Nanobody substitutions against a Corynebacterium sensor histidine kinase

Target, a Corynebacterium sensor histidine kinase (possibly a single domain): TPRRTLPEQVRALAQSAQDRQRALGEPLEVQVNVVDVVGPAAEVVERVVREGLSNVVRHAHASKAVVTVDKLGDTVTVDVFDNGRGMSGKEGFGLRGLRARVEEAGGELSVEGNVLAATLPIQRKEAP

Starting nanobody binder, numbered sequentially rather than by an antibody scheme: EVQLQESGGGLVQAGGSLRLSCAASGRTVSLLTMGWFRQAPGKEREFVAEISRSGGSTYYADSVKGRFTISRDNAKNTVYLQMNSLKPEDTAVYYCAASDYDDPLMDYWGQGTQVTVSS

This is the structural model for those sequences.
């Protein structure tokens, strides 16, 4: 199966979220601002985006979400914002697993109101 | 790899009923979020119904709420869409879809089965 680049995957997830919400009568616009990230960090970034968009569609009533993936030096940042009710602050099973994965990659995950955010290094320092 | 195979489509009179089946292989359906989508000629594919991995949550498009029911049979590794009180506007190709994650953003798609509702 052909592998999608990170931006291609994020756009597909965004489209899926928009399609679902349109059918439910709760239209959602998902704005995507994503630079490409390759290697192990990309898998973690994708998981953060999926969890963020999953929270948006499950907790409904948002009309807009913004997914941002950016690089600053050797650090990747990923944010998923929505203008909904802010129920993303409840840490369920999926969010606990995601936090563990982000921390294993050397990063940090935060949930503040309507923002799920992570920072992590592009390349994890390797022990010899 | 996950593969999905729909069946049960066909021609049915308005007001009638039809049950679609989606047999999964390559993964246990209890590990997947499963859903149904449909696409009528000249229109965008639209969400119809979804069942969570736990089976505890179901969601329905407004256009089918009260008429369609999604269900799952873990022993047969199959998801169903029971369609009652069918209308001509339900005419479409129906697709089964699934996600590896506990979320409704679908990774896998079936080939589709045609449902035609005549007046």
């Amino acid at each position: 199966t052909p592998r999608r680049t990170l931006p291609e995957q994020v756009r597909a997830l965004a489209q899926s979220a928009q399609d679902r919400q349109r059918a439910l009568g709760e239209p959602l616009e998902v704005q995507v601002n994503v630079v490409d990230v390759v290697g192990p960090a990309a898998e973690v970034v994708e998981r953060v985006v999926r969890e963020g968009l999953s929270n948006v569609v499950r907790h409904a009533h948002a009309s807009k979400a913004v997914v941002t993936v950016d690089k600053l030096g050797d650090t990747v940042t990923v944010d998923v914002f929505d203008n909904g009710r802010g129920m993303s602050g409840k840490e369920g099973f999926g969010l606990r697993g995601l936090r563990a994965r982000v921390e294993e990659a050397g990063g940090e995950l935060s949930v503040e109101g309507n923002v799920l955010a992570a920072t992590l290094p592009i390349q994890r320092k390797e022990a010899p | 790899e996950v593969q999905l195979q729909e069946s049960g489509g066909g021609l049915v009179q308005a007001g009638g009923s039809l049950r679609l089946s989606c047999a999964a292989s390559g993964r246990t359906v209890s590990l997947l979020t499963m859903g149904w989508f449909r696409q009528a000629p000249g229109k965008e594919r639209e969400f119809v119904a979804e069942i969570s991995r736990s089976g505890g949550s179901t969601y329905y498009a407004d256009s089918v709420k009260g008429r369609f029911t999604i269900s799952r049979d873990n022993a047969k590794n199959t998801v169903y869409l029971q369609m009652n009180s069918l209308k001509p506007e339900d005419t479409a190709v129906y697709y089964c879809a699934a996600s590896d994650y506990d979320d409704p953003l679908m990774d896998y798609w079936g080939q589709g089965t045609q449902v035609t509702v005549s007046s």

Every structure and outcome here is computed, and none comes from a binding measurement.

Variant 1. The starting design is the first template. In its CDR3, D102 has a backbone hydrogen bond to target R58, M106 grazes target S16, and D107 forms a salt bridge with target R50. Should D to G at position 102, M to Q at 106 and D to Y at 107 be considered a predicted gain of binding? Result: No, predicted binding falls sharply, and no reliable pose emerges. Removing two acids beside target arginines may contribute, but the substitutions cannot be judged separately.

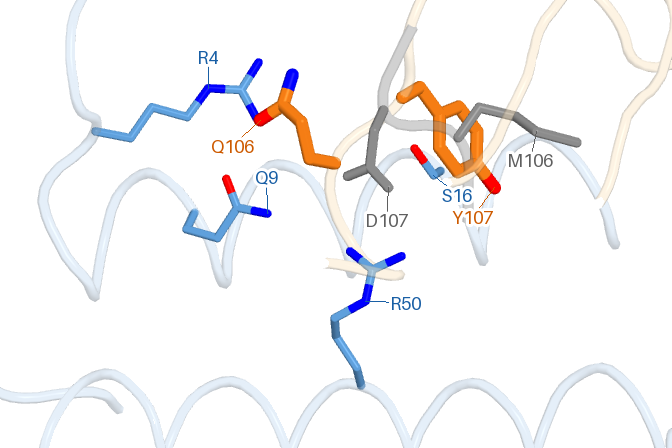
D to Y at 107 and M to Q at 106 on the template's pose, near target R4, Q9, S16 and R50, with old side chains gray, new ones orange and target residues blue. These views use one predicted model apiece and draw its polar contacts as dashes; the discussion ignores those that don't recur across predictions.

Variant 2. Binder D103 pairs with target R50 and rests on S54, P104 lies against target R20 and V57, and L105 packs on target L13, S16, A17 and L53, its backbone bonded to R50. If I introduce D to I at position 103, P to S at 104 and L to F at 105, does predicted binding go down? Result: Yes, it drops, and the binder's placement becomes uncertain. Charge, loop rigidity and bulk all change together, so no one cause can be singled out.

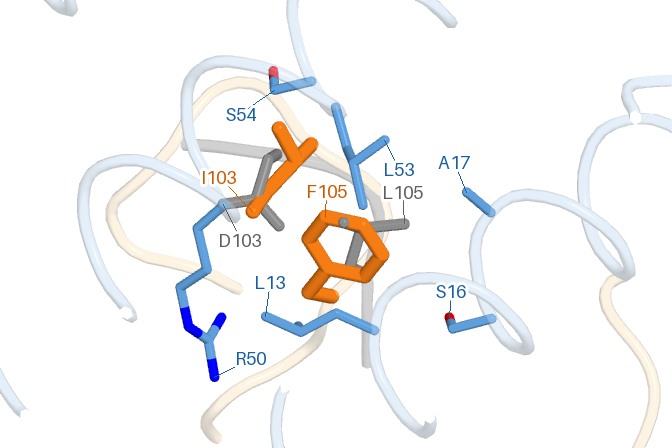
L to F at 105 and D to I at 103, with target L13, S16, A17, R50, L53 and S54.

Variant 3. Could you say whether D to G at position 103 alone, removing the side chain that meets target R50 and S54, is predicted to favour binding? Result: No, it is unfavourable, and the complex cannot be modelled with confidence. Glycine offers the arginine no countercharge and probably loosens the loop as well.

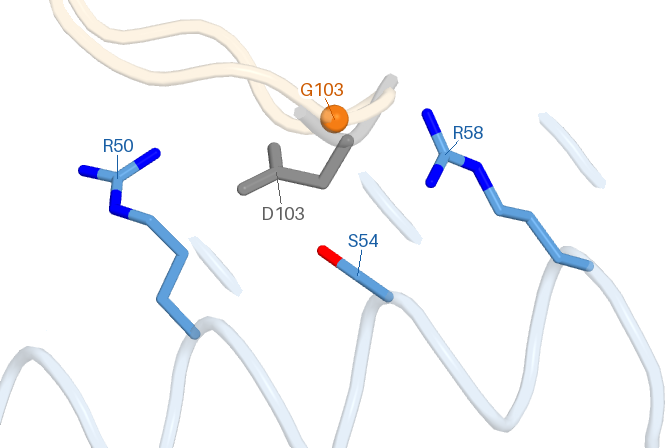
D to G at 103, with target R50, S54 and R58.

Variant 4. In CDR2, binder E50 forms a salt bridge with target R20, which binder Y59 brushes, while Y101 in CDR3 leans on target R50. Do E to P at position 50, Y to L at 59 and Y to R at 101 make a predicted gain-of-binding variant? Result: No, it is predicted to lose binding and has no dependable pose. Removing an acid and adding a base plausibly suits this arginine-rich surface poorly, though the individual effects are unresolved.

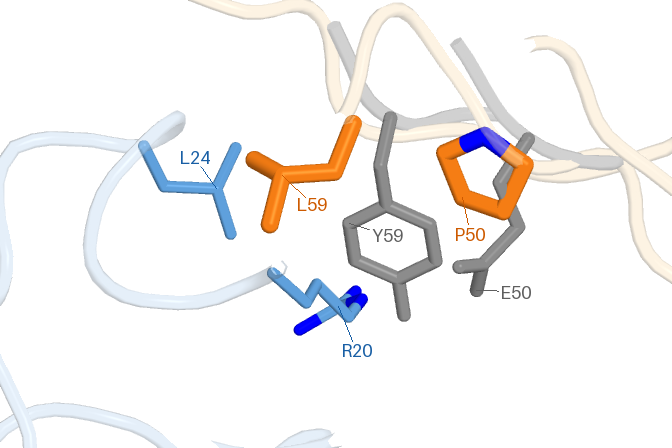
Y to L at 59 and E to P at 50 on the template's pose, near target R20 and L24.

Variant 5. So if I introduce only Y to D at position 101, replacing the ring that rests on target R50, does predicted binding go down? Result: No, it goes up greatly, and this variant becomes the template. D101 makes no lasting target contact. Binder P104 gains packing on target S54 and R58, while binder E44 loses its salt bridge to target R22 and binder S99 its hydrogen bond to target R50. Extra negative charge near the arginines might help, but the contacts do not clearly explain so large a gain.

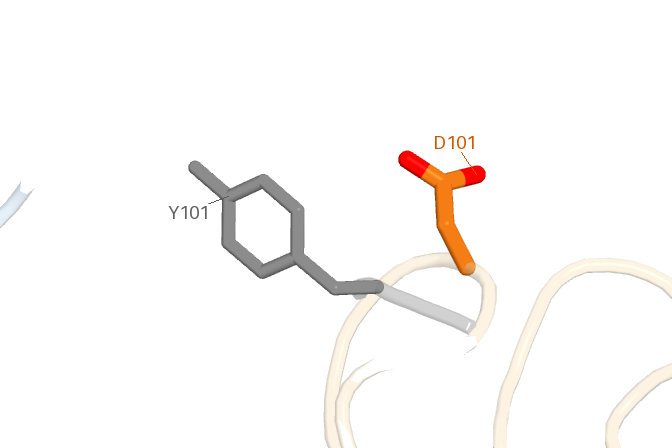
Y to D at 101, with the old binder laid onto the new pose and no target residue close enough to draw.

Variant 6. Binder Y59 lightly touches target R20 and L24. Is Y to R at position 59 a favourable change for predicted binding? Result: No, it is unfavourable. R59 packs on target L24 and forms a salt bridge with E26, but it also brings a positive charge close to target R20. That repulsion, or the loss of the aromatic ring, may outweigh the new contacts.

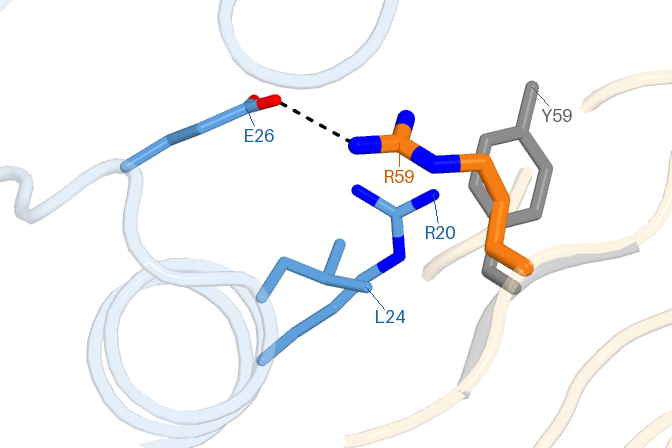
Y to R at 59, with target R20, L24 and E26.

Variant 7. Should Y to V at position 59, replacing the same tyrosine beside target R20 and L24, be considered a predicted gain? Result: No, predicted binding suffers badly. V59 does pack on target L24, so the contacts leave the loss unexplained. Since a neutral replacement also fares poorly, the tyrosine itself may matter more than its light contacts suggest.

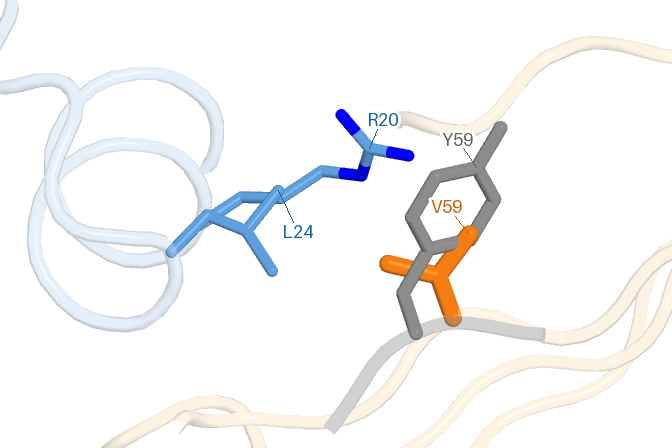
Y to V at 59, with target R20 and L24.

Variant 8. Binder V29 in CDR1, and S99 and D101 in CDR3, have no persistent target contacts. If I introduce V to I at position 29, S to L at 99 and D to Y at 101, does predicted binding go down? Result: Yes, it drops steeply, with no trustworthy pose. Restoring Y101 undoes the earlier helpful substitution, which may explain part of the loss, but the other two could also contribute.

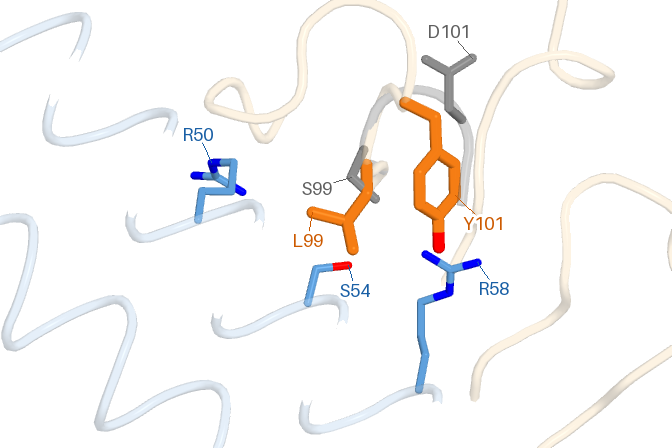
D to Y at 101 and S to L at 99 on the template's pose, near target R50, S54 and R58.

Variant 9. Binder D103 now packs and pairs with target R50 and hydrogen-bonds to S54. Could you say whether D to E at position 103 is predicted to be favourable? Result: No, it is strongly unfavourable, and the binding mode is left in doubt. Glutamate keeps the charge but adds a carbon. Together with the glycine result, this suggests that the site needs a carboxylate at aspartate's shorter reach.

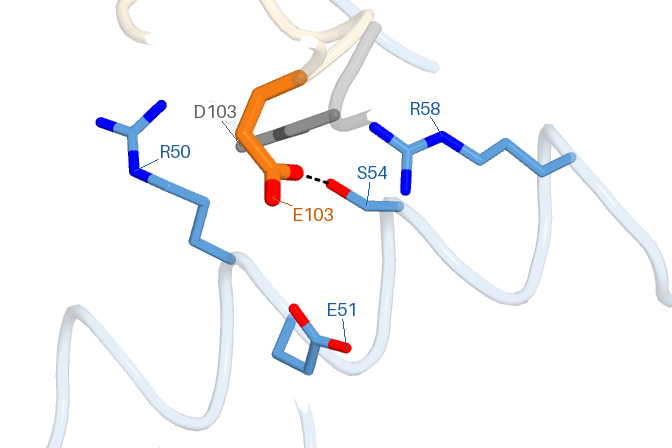
D to E at 103, with target R50, E51, S54 and R58.

Variant 10. Binder D102 bonds through its backbone to target R58, P104 contacts target R20, S54, V57 and R58, and L105 sits among target L13, S16, A17 and L53. Are D to E at position 102, P to G at 104 and L to D at 105 predicted to gain binding? Result: No, the predicted loss is large, and no convincing pose is found. A charge in a mostly nonpolar patch and a more flexible loop are both plausible causes.

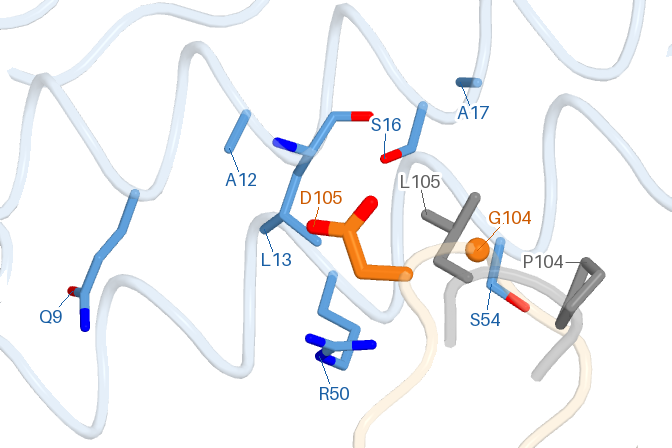
L to D at 105 and P to G at 104 on the template's pose, near target L13, S16, A17, R50 and S54.

Variant 11. So if I introduce just P to L at position 104, where proline nestles against target R20, S54, V57 and R58, does predicted binding go down? Result: Yes, it drops heavily, and the binder cannot be placed reliably. Leucine is also nonpolar, so proline's compact shape or its restraint of the backbone probably matters.

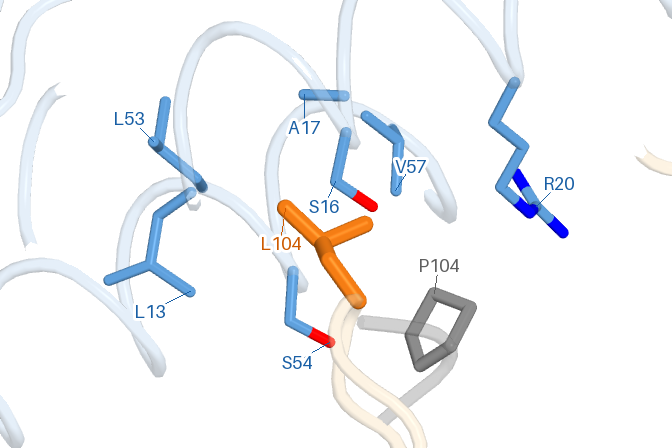
P to L at 104, with target A17, R20, L53, S54 and V57 among the residues drawn.

Variant 12. Binder E50 holds target R20 in a salt bridge. Is E to W at position 50 predicted to be a favourable change? Result: No, it is very unfavourable, leaving the pose unresolved. Tryptophan can stack on arginine, but here it removes the countercharge and may be too bulky.

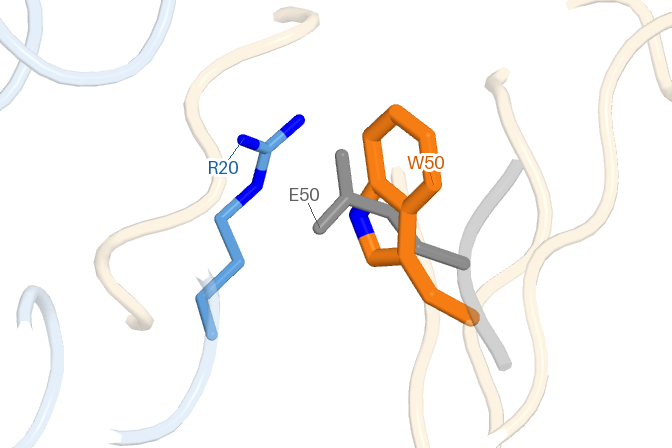
E to W at 50, with target R20.

Variant 13. Binder Y59 skims target R20 and L24, D103 engages target R50 and S54, and L105 fills the patch by target L13, S16, A17 and L53. Should Y to I at position 59, D to T at 103 and L to M at 105 count as a predicted gain? Result: No, predicted binding is much weaker. I59 packs on target L24, and T103 touches S54 but has no salt bridge. M105 meets target A17, R50 and L53 and keeps the backbone bond, but misses L13 and S16. These losses may together outweigh a new salt bridge from binder D101 to target R47.

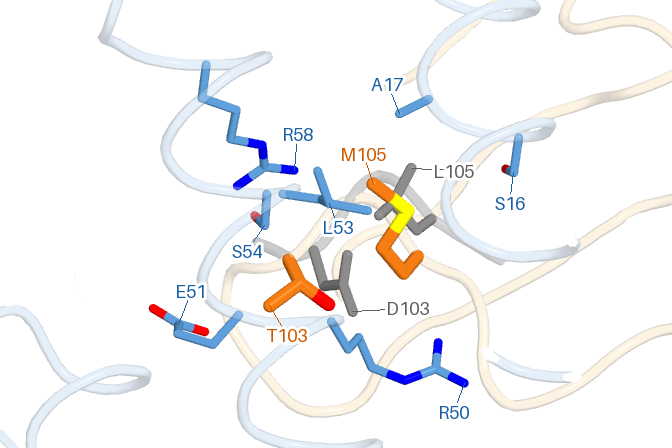
L to M at 105 and D to T at 103, with target S16, A17, R50, L53 and S54 among the residues drawn.

Variant 14. If I introduce L to F at position 105 alone, where leucine contacts target L13, S16, A17 and L53 and its backbone bonds to R50, does predicted binding go down? Result: No, it goes up, and this becomes the template. F105 keeps those contacts and adds packing on target R50 and S54, probably because the ring fills the space between the helices more fully. Binder E50 gains a salt bridge to target R58, binder A61 meets target A23, and binder S99 regains its bond to target R50, while P104 leaves R58. The loss in variant 2 therefore probably came from its other substitutions.

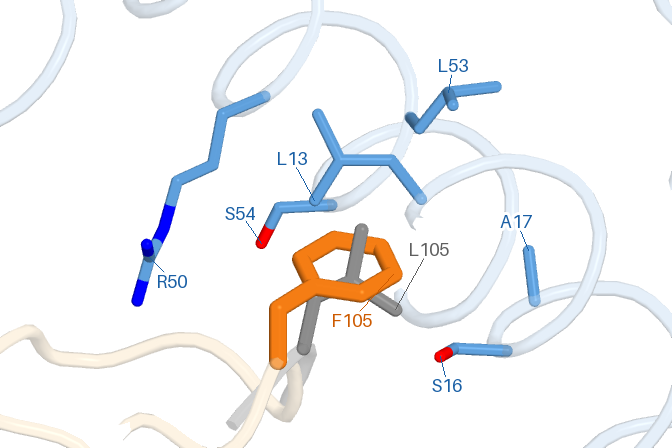
L to F at 105, with target L13, S16, A17, R50, L53 and S54.

Variant 15. Binder D107 forms a salt bridge with target R50. Could you say whether D to P at position 107 is predicted to favour binding? Result: No, it is highly unfavourable, and no credible pose remains. Proline removes the charge and may also distort the base of CDR3.

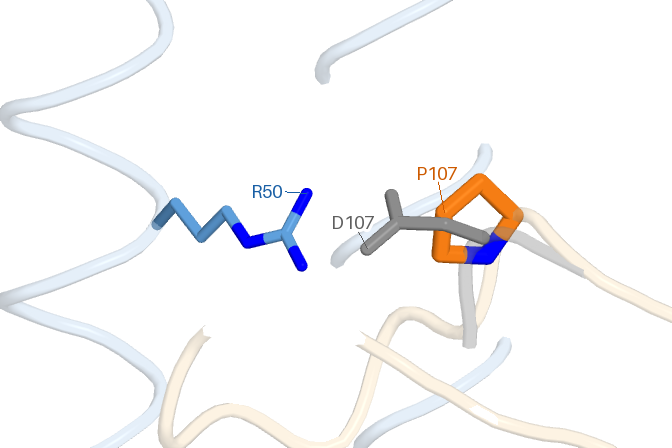
D to P at 107 on the template's pose, near target R50.

Variant 16. Binder T33 in CDR1 just reaches target R58, D103 pairs with target R50, and F105 lies between the helices bearing target L13 and L53. Do T to W at position 33, D to W at 103 and F to D at 105 give a predicted gain of binding? Result: No, they give a large predicted loss and an uncertain pose. Putting a ring where an acid fits and an acid where a ring fits probably mismatches both sites, and the effect of W33 is unknown.

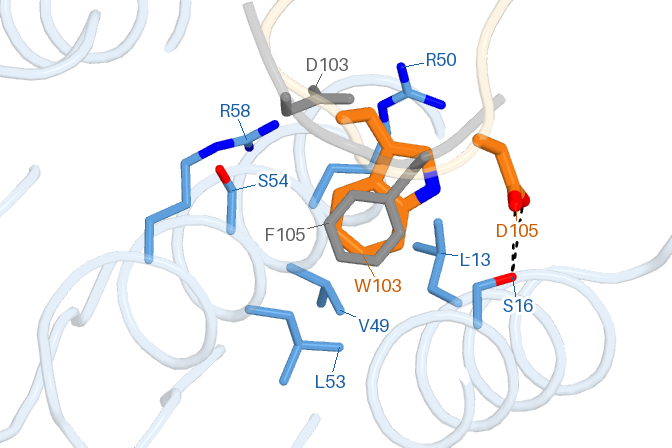
D to W at 103 and F to D at 105, with target L13, S16, R50, L53 and S54 among the residues drawn.

Variant 17. Binder S52 in CDR2 grazes target R58, D101 now forms salt bridges with target R47 and R50, and F105 packs on target L13, S16, A17, R50, L53 and S54. If I introduce S to Y at position 52, D to Y at 101 and F to Y at 105, does predicted binding go down? Result: No, it goes up, and all three enter the template. Y52 hydrogen-bonds to target R20 and packs on R58, and Y101 rests on target R47 and R50. Y105 hydrogen-bonds to target R4 and packs on A12, L13, S16 and R50, keeping its backbone bond. Binder D62 gains contact with target L24, the backbone bond of binder D102 moves from target R58 to S54, and binder E50 loses its bridge to R58. Tyrosine may suit these arginines by offering both a flat ring and a hydroxyl, but no single substitution can take the credit.

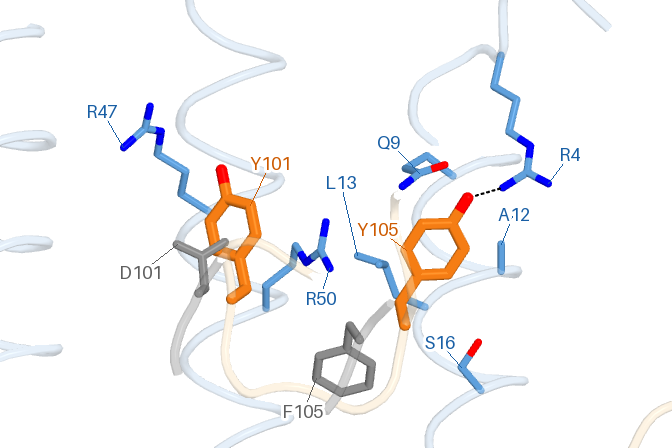
F to Y at 105 and D to Y at 101, with target R4, Q9, A12, L13, S16, R47 and R50.

Variant 18. Binder D102 bonds to target S54 and pairs with R58, D103 pairs with target R50 and touches L53 and S54, and P104 packs on target S16, A17, R20 and V57. Are D to P at position 102, D to S at 103 and P to G at 104 predicted to be favourable? Result: No, they are markedly unfavourable, and the complex has no well-defined pose. Losing two acids and moving the proline probably disrupts both charge pairing and loop shape.

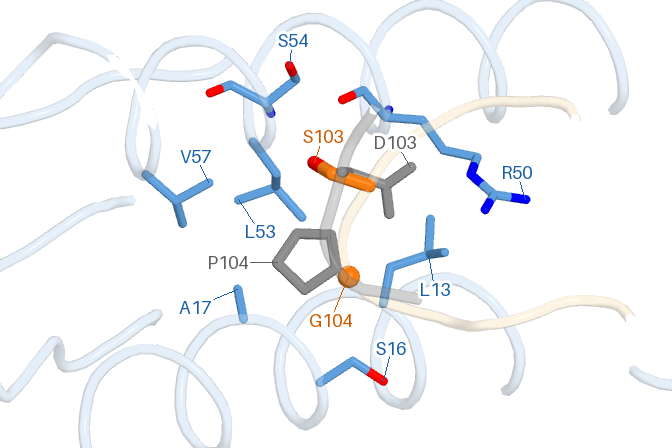
D to S at 103 and P to G at 104 on the template's pose, near target S16, A17, R50, L53, S54 and V57.

The best design overall is variant 17, which has a confidently modelled interface and is predicted to bind far better than the start. With position 101 back to tyrosine, it differs from the start only by S to Y at position 52 and L to Y at 105.

Final sequence: EVQLQESGGGLVQAGGSLRLSCAASGRTVSLLTMGWFRQAPGKEREFVAEIYRSGGSTYYADSVKGRFTISRDNAKNTVYLQMNSLKPEDTAVYYCAASDYDDPYMDYWGQGTQVTVSS

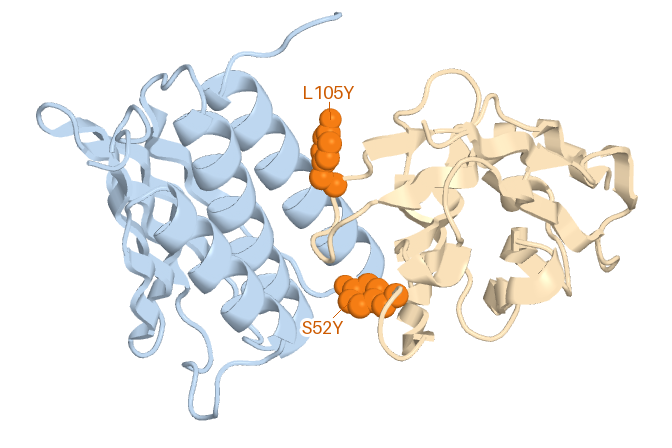
The whole final complex, with the target pale blue, the binder pale orange and the side chains that differ from the start as orange spheres.

The predictions favour a binder that meets this target's arginines with well-placed acids and aromatic rings. CDR3 carries most of the interface. Binder D103 and D107 pair with target R50, D102 pairs with target R58, and a compact P104 sits against target S16, A17, R20 and V57. Position 105 favours an aromatic ring by target L13 and S16, with phenylalanine supported on its own and tyrosine in combination. Position 101 appears to depend on context: aspartate helps early on, yet the best design has tyrosine.

Outside CDR3, binder E50 supplies the acid for target R20, Y52 spans target R20 and R58, and framework F47, A61 and D62 cover the area around target A23 and L24. The predictions argue against shortening or lengthening D103, replacing Y59 or P104, and trading the acids for tryptophan at 50 or proline at 107. An acid at 105 also looks unsuitable, although it appears only alongside other substitutions.